# Side-chain changes in a nanobody designed against a bacterial DUF3703 protein

The target is a bacterial DUF3703 domain-containing protein.

Target sequence: MNHDDGSTLTARILEELTLSDLLVESGDLNLAFHHLERAHVLGQASTYQHTRIHWRMLKIAVKQHSAREIWGQIIRIIGASTKTPFGIYPKGNTGRADVWFFKTMPIPEDLQKILAGK

Starting nanobody (VHH), numbered sequentially along the chain: QVQLVESGGGLVQAGGSLRLSCAASGFTFSGFAIGWYRQAPGKQRELVAAITVYGEILYADFVEGRFTISRGNAKNTVYLQMNSLSVEDTAVYYCATFEQIGIDIYRMYWGQGTQVTVSS

The predicted pose of the binder on its target:
């Protein structure tokens, strides 16, 4: 079911990705990853967005030299591309490797408003 | 084709204020964020502040409420109001933006930089 206004939700996801890229440019990799977590919450329902966000998380994990995060993101890329089209995704999950793959998590209030389609 | 022009830099006494402006032109795609970076001699470039089309604002921790980023009525003009300046704020300040040039392909554009010098 697509209650998302594709243009509005997509634009808010893109803003989070842009903020992440700005932070990567300045070397603030942890904060950059935080904005990818926000994008992940917003984009989990879209196979395309879900997969591309994990790809970005992988690229940051490589820059951080974190073997745990690298492996976690590789596995999540496979999961996003194979499971998301069938609606299998844990709402609110940040996408980090140290979060259980299927764990549901509380959605931050500002992101709840975006997801509500307003 | 995107061009960024910074202005407003200069010499100021500690405790003083400056207002930086960034004008972007040469639209081919709308940018989703305009940010300010700074680079002091011998230091890496660091993000100072950014603002998005939908009004999300990001400040570096070192700003500590002293700077305010805003977007002018012209969607491609961004201001950085810098108050309570100290010698640690001395740097070349650059504005930057992303332009989407294809599906999931972005190019980052930088201005020429404007010098901010804070004397004690």
């Amino acid at each position: 079911m697509n209650h998302d206004d594709g243009s509005t939700l997509t634009a808010r996801i893109l803003e989070e990705l842009t903020l992440s890229d700005l932070l990567v440019e300045s070397g603030d990799l942890n904060l950059a990853f935080h904005h990818l977590e926000r994008a992940h919450v917003l984009g989990q329902a879209s196979t395309y967005q879900h997969t591309r966000i994990h790809w970005r998380m992988l690229k940051i994990a490589v820059k951080q030299h974190s073997a745990r995060e690298i492996w976690g993101q590789i596995i999540r890329i496979i999961g996003a591309s194979t499971k998301t089209p069938f609606g299998i995704y844990p709402k609110g999950n940040t996408g980090r490797a140290d979060v259980w793959f299927f764990k549901t998590m509380p959605i931050p209030e500002d992101l709840q408003k975006i997801l509500a389609g307003k | 084709q995107v061009q960024l022009v910074e202005s407003g830099g200069g010499l100021v006494q500690a405790g003083g204020s400056l207002r930086l402006s960034c004008a972007a032109s040469g639209f081919t795609f709308s940018g989703f964020a305009i940010g300010w970076y700074r680079q002091a001699p011998g230091k890496q470039r660091e993000l100072v502040a950014a603002i998005t089309v939908y009004g999300e604002i990001l400040y570096a921790d070192f700003v500590e409420g002293r700077f305010t980023i805003s977007r002018g009525n012209a969607k491609n003009t961004v201001y950085l109001q810098m108050n309570s300046l100290s010698v640690e704020d001395t740097a070349v300040y650059y504005c930057a933006t992303f332009e989407q040039i294809g599906i999931d392909i972005y190019r980052m554009y930088w201005g020429q930089g404007t010098q901010v010098t804070v004397s004690s």

All structures and binding effects described here are predictions, and none has been measured.

Mutant 1. Asp104→Lys reverses a charge in the binder's CDR3. The starting design, which serves as the parent sequence, has no reliably modelled position on the target, so no contacts can be assigned to Asp104. Computed binding goes down. The mutant is not placed reliably either, which leaves the drop unexplained, and the parent is kept.

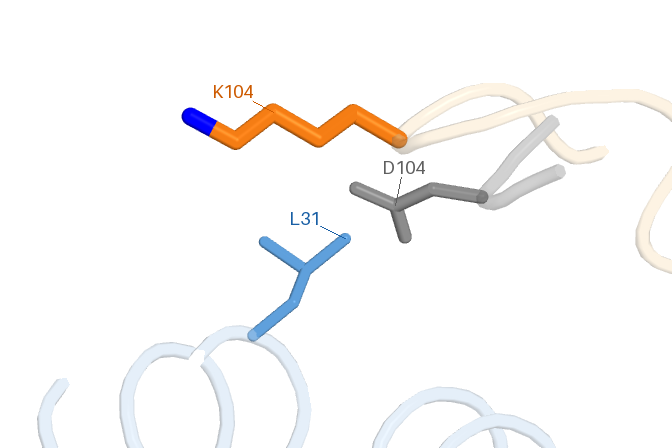
Asp104→Lys near target Leu31, with the old binder laid onto the new pose, the old side chain in gray, the new one in orange and the target residue in blue. Throughout, dashed lines are the polar contacts of just the one model drawn; the text follows the consensus of the predictions, so the two can differ.

Mutant 2. In CDR2, Tyr54→Lys exchanges an aromatic ring, whose partners are unknown, for a flexible, positively charged chain. The mutant underperforms in silico and is set aside. The ring may offer something lysine lacks, but there is no dependable complex in which to check.

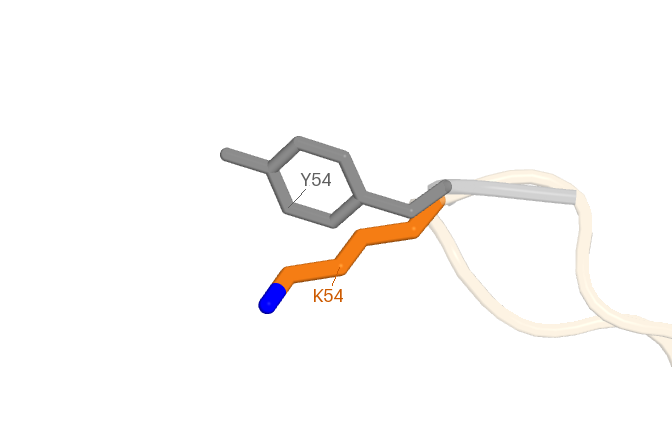
Tyr54→Lys, with the old binder laid onto the new pose and no target residue close enough to draw.

Mutant 3. Ala50→Ile and Leu58→Ile put β-branched hydrophobic side chains at two CDR2 positions with undefined contacts. Computed binding goes down, so neither is kept. The docking remains uncertain, and the effect of added bulk at 50 cannot be separated from that of altered shape at 58.

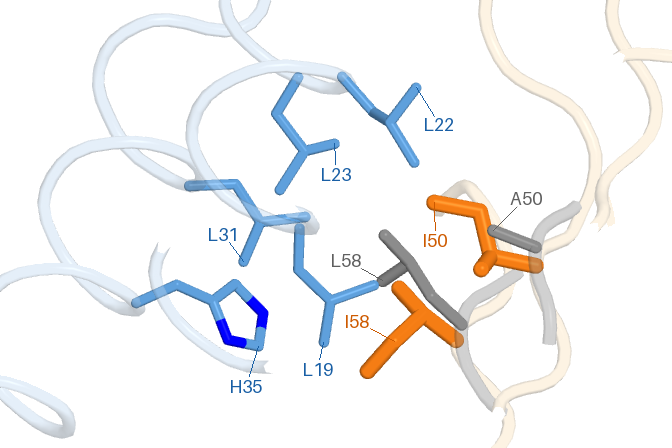
Ala50→Ile and Leu58→Ile with target Leu19, Leu22, Leu23, Leu31 and His35.

Mutant 4. Ala33→Tyr in CDR1 and Asp104→Trp in CDR3 replace two short side chains, neither with known partners, by large aromatic ones. The pair underperforms the parent sequence in silico. Although aromatic rings can bury much surface, these bring no settled binding mode, and neither can be blamed individually.

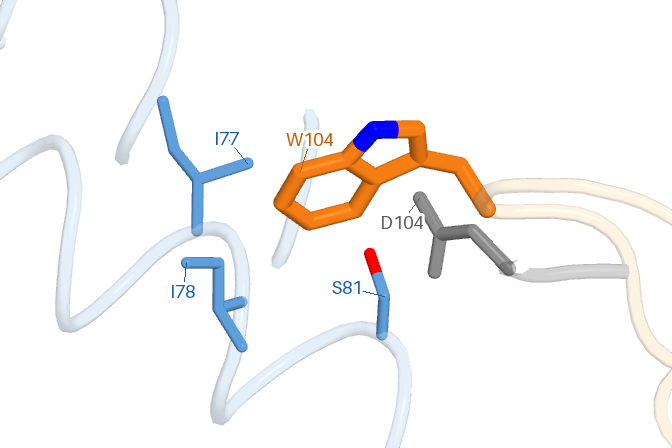
Asp104→Trp near target Ile77, Ile78 and Ser81, with the old binder laid onto the new pose.

Mutant 5. Thr52→Asn keeps a CDR2 position polar while trading a hydroxyl and a methyl group for an amide. What the threonine touches in the parent is unclear. Computed binding goes down, and the mutant's placement is too uncertain to suggest why.

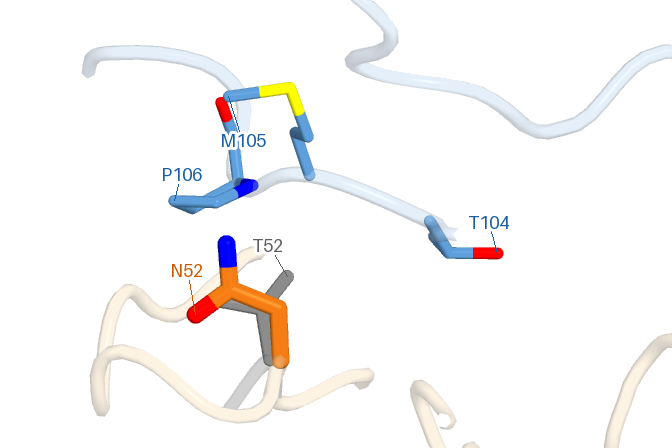
Thr52→Asn near target Thr104, Met105 and Pro106, with the old binder laid onto the new pose.

Mutant 6. Leu58→Trp enlarges a hydrophobic CDR2 residue whose contacts are unresolved. This mutant underperforms in silico and yields no trustworthy complex. Together with mutant 3, it hints that hydrophobicity alone is not enough here and that the shape of leucine may matter.

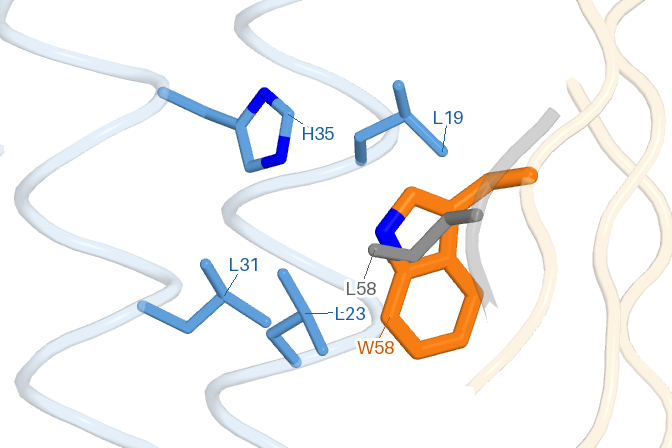
Leu58→Trp with target Leu19, Leu23, Leu31 and His35.

Mutant 7. Tyr54→Asn removes a ring from CDR2, while Met108→Tyr adds one to CDR3. Neither original residue has assignable contacts. With both mutations, computed binding goes down and the orientation stays in doubt. The result agrees with the cost of losing Tyr54 in mutant 2, although position 108 may contribute.

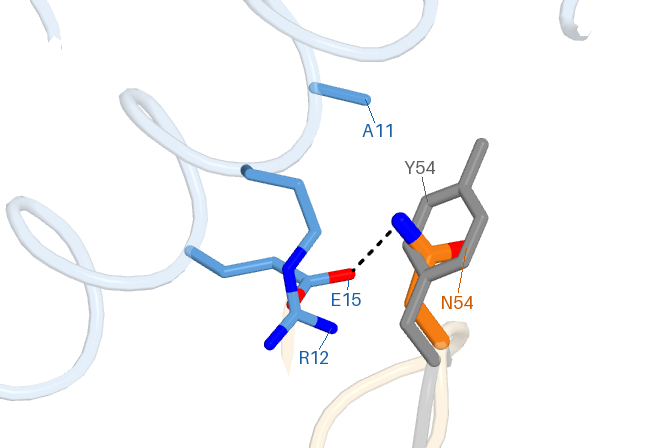
Tyr54→Asn with target Ala11, Arg12 and Glu15.

Mutant 8. Thr52→Lys replaces the short CDR2 threonine, still without defined partners, by a long cationic residue. The mutant underperforms in silico, and its contacts cannot be read with confidence. Since asparagine also does worse here, the compactness of threonine may be useful. The starting design remains the parent sequence.

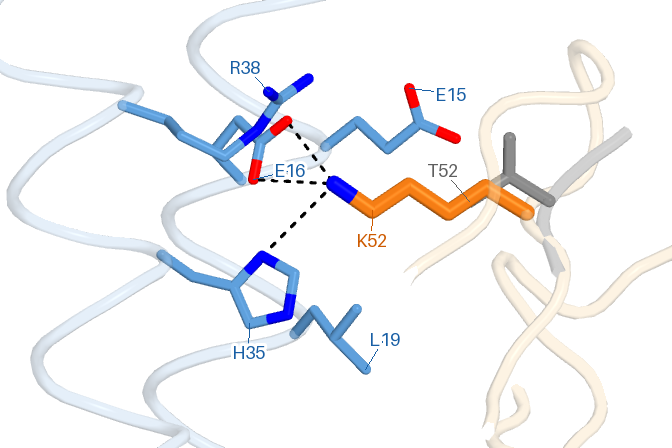
Thr52→Lys near target Glu15, Glu16, Leu19, His35 and Arg38, with the old binder laid onto the new pose.

Mutant 9. Glu56→Ile turns an acidic CDR2 residue with no established contacts into a hydrophobic one. Computed binding goes up, and this mutant becomes the parent sequence. The nanobody now has a credible position on the target, with Ile56 lying against target Leu19. Isoleucine probably suits that leucine better than a carboxylate does, and removing the charge may also ease repulsion from nearby target Glu15 and Glu16.

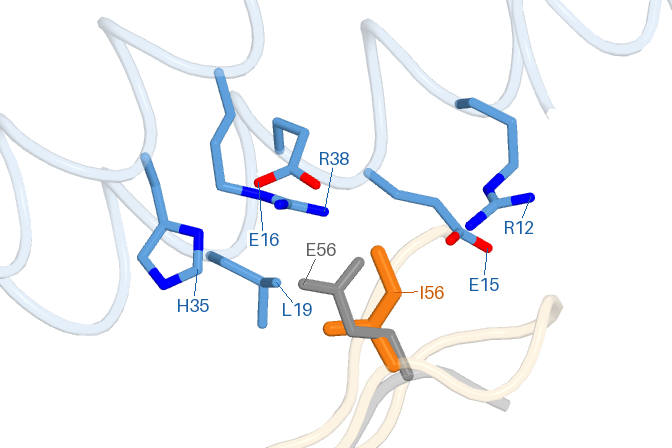
Glu56→Ile with target Arg12, Glu15, Glu16, Leu19, His35 and Arg38.

Mutant 10. Thr52→Lys is now made in the new parent, where Thr52 hydrogen-bonds to target Glu15 and rests against both Glu15 and Leu19. Computed binding goes down sharply, and the defined binding mode disappears. Lysine might seem a natural partner for glutamate, but charges must also be positioned to pair. The likely need here is a short side chain that supplies a hydrogen bond and nonpolar contact together, as threonine does.

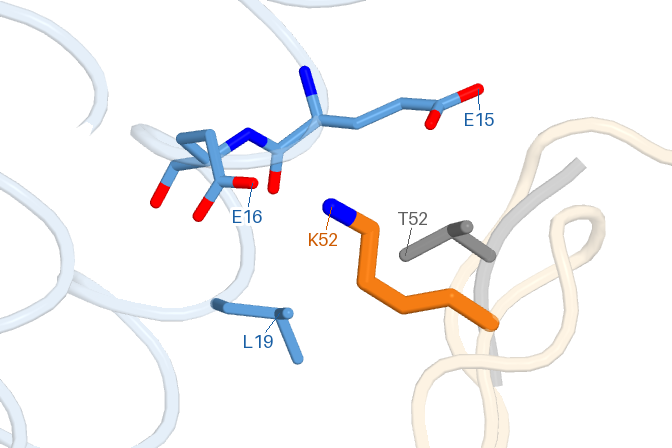
Thr52→Lys with target Glu15, Glu16 and Leu19.

Mutant 11. Phe32→His in CDR1 is combined with Ala50→Met in CDR2. In the parent, Phe32 only grazes target Glu15 and Thr18, and Ala50 lies just within reach of target Leu19 and Leu22. The mutant underperforms by a wide margin in silico and can no longer be placed reliably. Methionine may overfill the space beside the leucines, or histidine may be too polar for its site. Light contact does not guarantee that a residue is free to change.

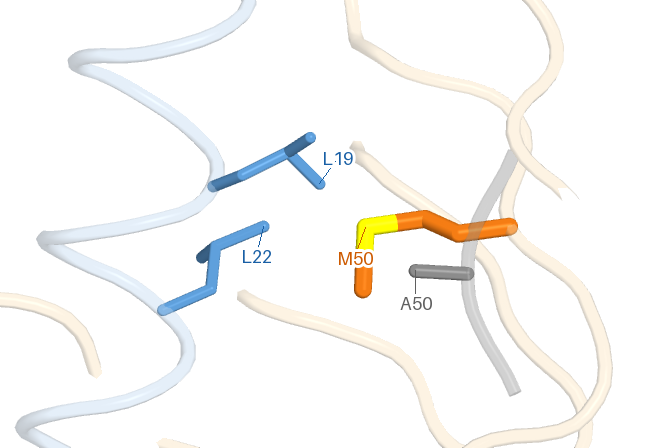
Ala50→Met with target Leu19 and Leu22.

Mutant 12. Phe98→Ala removes a CDR3 ring that sits against target Asp21 and Leu22. Computed binding goes up greatly, and the mutation is carried forward. Ala98 keeps the contact with Asp21, while binder Gln100 now touches target Leu14 and hydrogen-bonds to target Thr18 and Asp21. The gain comes even though binder Asp104 loses its salt bridges to target Arg52 and Arg56, and binder Tyr106 its hydrogen bond to Arg52. The bulky ring may have been keeping the loop from settling against the helix.

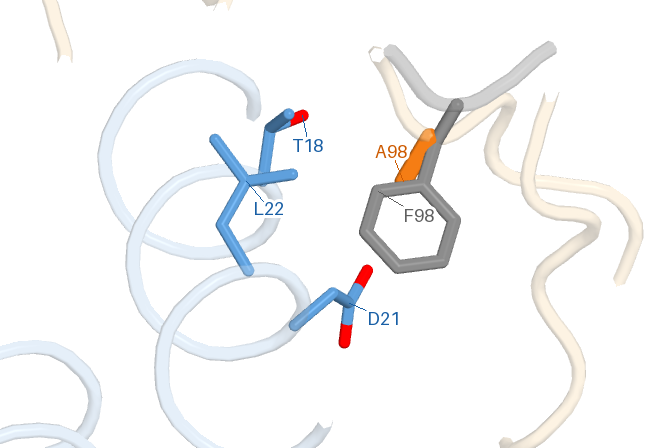
Phe98→Ala with target Thr18, Asp21 and Leu22.

Mutant 13. Ile34→Val shortens a CDR1 residue that brushes target Leu22. Alongside it, Tyr106→Asn replaces a CDR3 ring that lies on target Asp21 and Glu25 and hydrogen-bonds to the latter. Computed binding is essentially unchanged, so the parent stays. Val34 remains marginal, and Asn106 touches and hydrogen-bonds to Asp21. Elsewhere, binder Tyr37 meets target Glu25, binder Gln100 meets target Leu17, and binder Gly102 gains a backbone hydrogen bond with target Arg52. These additions may offset the missing ring.

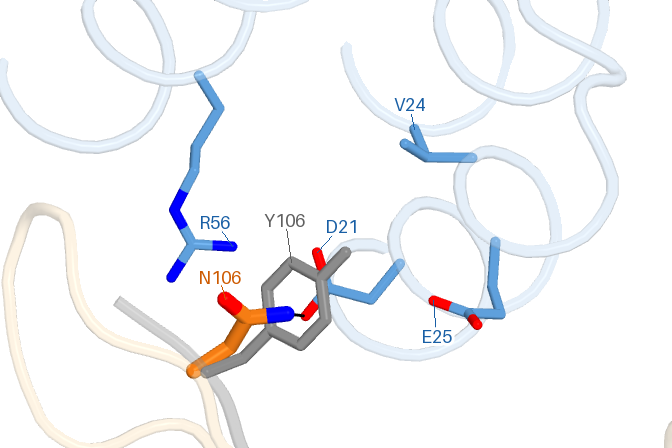
Tyr106→Asn with target Asp21, Val24, Glu25 and Arg56.

Mutant 14. Thr97→Gln lengthens a polar CDR3 residue in faint contact with target Thr18 and Leu22. The mutant performs about as well as the parent in silico and is not adopted. Gln97 only skims Leu22, and a backbone hydrogen bond appears between binder Gly102 and target Arg52 without evident benefit. Neither side chain at 97 seems to contribute much to the interface.

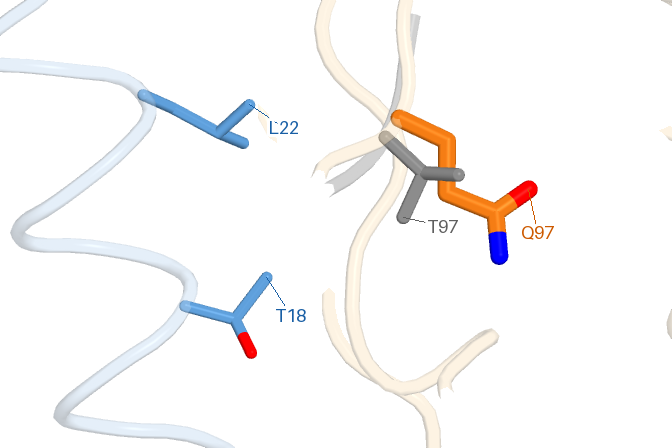
Thr97→Gln with target Thr18 and Leu22.

Mutant 15. Phe32→Tyr adds a hydroxyl to the CDR1 ring, which in this parent lies along target Ala11, Leu14 and Glu15. Ile105→Ser shrinks a CDR3 residue that hardly reaches target Arg56. The double mutant outperforms the parent sequence in silico and replaces it. Tyr32 keeps the same partners, and Ser105 forms a backbone hydrogen bond with Arg56. Binder Leu47 gains a backbone hydrogen bond with target Ser26, which binder Tyr37 no longer touches, and binder Tyr54 reaches target Thr8. Binder Gln100 moves from target Leu14 to Leu17 and gives up its bond to target Thr18. A small polar residue may let the loop fit better beside the arginine, but neither mutation can be credited alone.

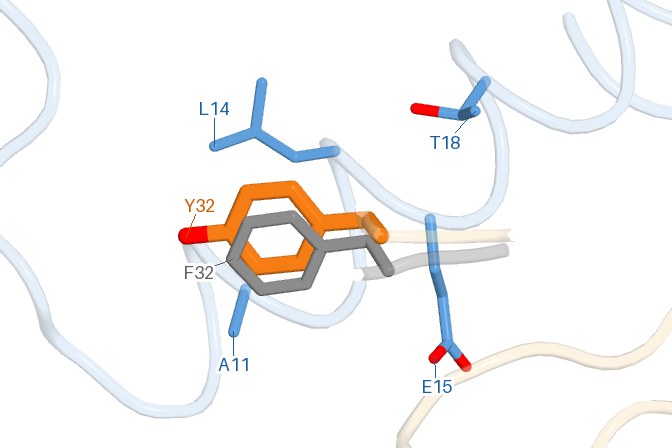
Phe32→Tyr with target Ala11, Leu14, Glu15 and Thr18.

Mutant 16. Ala98→Asp introduces a carboxylate where the CDR3 alanine touches target Asp21. Computed binding goes down, and alanine is retained. Asp98 hydrogen-bonds to target Thr18 but also sits close to the negative charge of Asp21. Some contacts form elsewhere, while binder Leu47 and Ile103 lose their backbone hydrogen bonds with target Ser26 and Tyr48, respectively. Repulsion probably outweighs the new bond. Taken with mutant 12, this suggests that position 98 is best kept both small and uncharged.

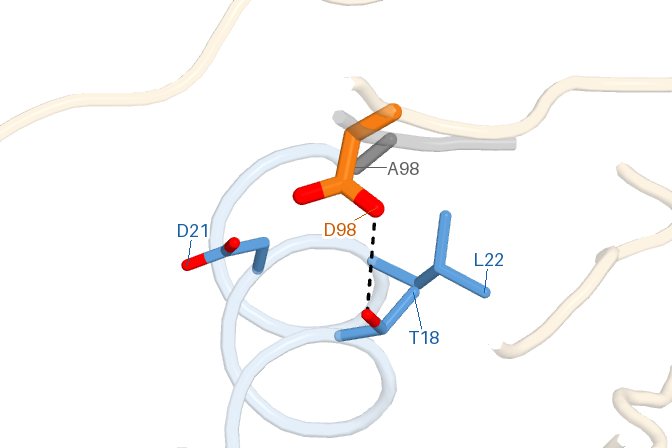
Ala98→Asp with target Thr18, Asp21 and Leu22.

Mutant 17. Tyr106→Asn and Met108→Lys alter two CDR3 residues. Tyr106 contacts target Asp21 and Glu25, with a hydrogen bond to Glu25, and Met108 lies against target Leu22 and Glu25. In silico the mutant underperforms severely. Lys108 forms a salt bridge with Glu25, but the nanobody shifts, Asn106 finds no stable partner, and binder Tyr32 loses target Ala11, Leu14 and Glu15. Because Asn106 is tolerated in mutant 13, suspicion falls on the loss of methionine's nonpolar contact with Leu22, though the backgrounds differ and the combination could be responsible.

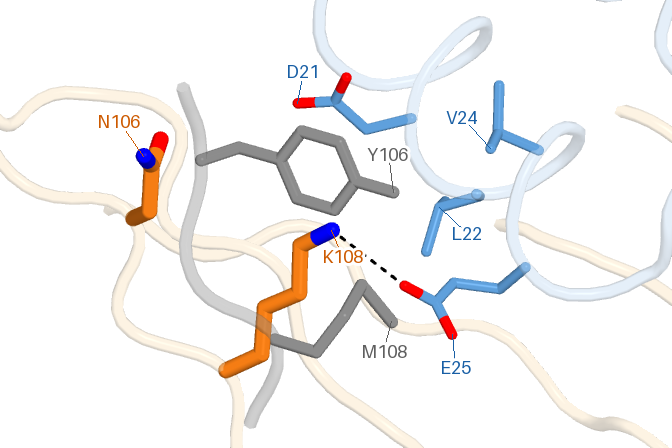
Tyr106→Asn and Met108→Lys with target Asp21, Leu22, Val24 and Glu25.

Mutant 18. Ala50→Asp and Tyr54→Phe both lie in CDR2. Ala50 makes glancing contact with target Leu19 and Leu22, whereas Tyr54 covers target Thr8, Ala11, Arg12 and Glu15 and shares a backbone hydrogen bond with Glu15. Computed binding goes down steeply, and no reliable complex remains. Phenylalanine preserves the ring and backbone, so a charge buried beside two leucines is the more plausible cause, although a role for the lost hydroxyl is not excluded.

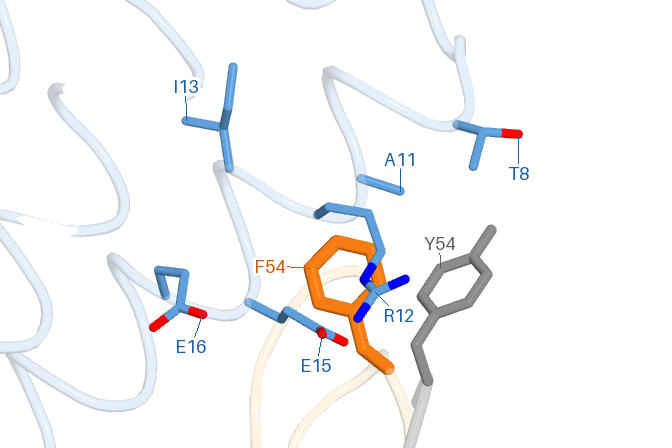
Tyr54→Phe near target Thr8, Ala11, Arg12 and Glu15, with the mutant laid onto the earlier design's pose.

Mutant 19. Asp104→Trp is made on its own. In the parent, this CDR3 aspartate touches target Trp55 and has backbone hydrogen bonds with target Arg56 and Lys59. Computed binding holds roughly level, and the parent is kept. Trp104 retains the Trp55 contact and the Lys59 bond. Binder Gly102 exchanges its backbone bond with target Tyr48 for bonds with target Arg52 and Arg56, and binder Ile103 leaves target Thr51. The loop's reliance on backbone bonds may explain why it accepts so different a side chain.

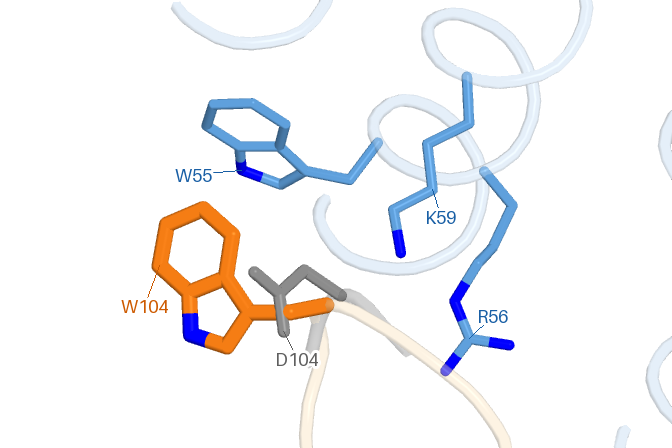
Asp104→Trp with target Trp55, Arg56 and Lys59.

The best design overall is mutant 15, which carries Phe32→Tyr, Glu56→Ile, Phe98→Ala and Ile105→Ser. It far outperforms the starting design in silico, and its interface is predicted with confidence.

Final sequence: QVQLVESGGGLVQAGGSLRLSCAASGFTFSGYAIGWYRQAPGKQRELVAAITVYGIILYADFVEGRFTISRGNAKNTVYLQMNSLSVEDTAVYYCATAEQIGIDSYRMYWGQGTQVTVSS

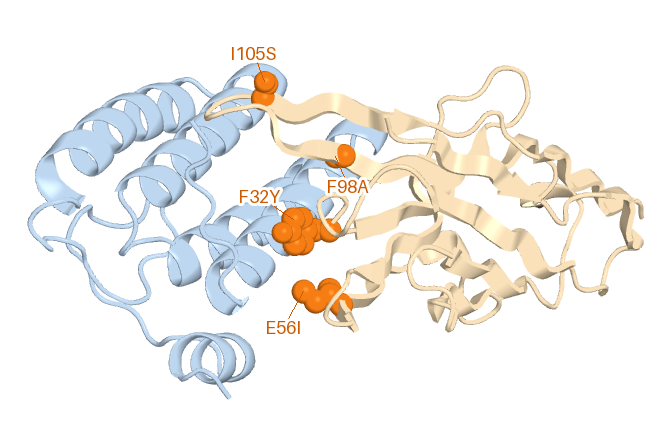
The whole final complex, with the target in pale blue, the binder in pale orange and the side chains that differ from the start as orange spheres.

The predictions favor a binder that covers the target helix from Thr8 to Ser26, matching its exposed leucines with nonpolar groups and its acidic residues with neutral hydrogen-bond donors. Binder Ala33, Ile56 and Leu58 meet target Leu19, binder Tyr37 and Met108 meet target Leu22, and binder Leu47 meets target Leu23. Among these, the preference for a hydrophobic residue over an acid at 56 is shown by a single mutation. Around target Glu15, the favored binder residues are a compact threonine at 52 and aromatic rings at 32 and 54.

In CDR3, the predictions favor a small, uncharged residue at 98, with binder Gln100 and Tyr106 donating hydrogen bonds to target Asp21 and Glu25. The tip of the loop engages a second target helix, from Tyr48 to Lys59, through the nonpolar side chain of Ile103 and backbone hydrogen bonds at positions 102 to 105. Binder positions 34, 97, 104 and 106 each accept a substitution in at least one setting, without predicted gain.

The predictions argue against longer side chains at 52 and against bulk or negative charge at 98. They also caution against enlarging or charging Ala50 and against replacing Met108, although that evidence comes only from double mutants. Adding lysine simply because the main helix is acidic is not favored, since every mutant that introduces one has lower computed binding, even when a salt bridge forms.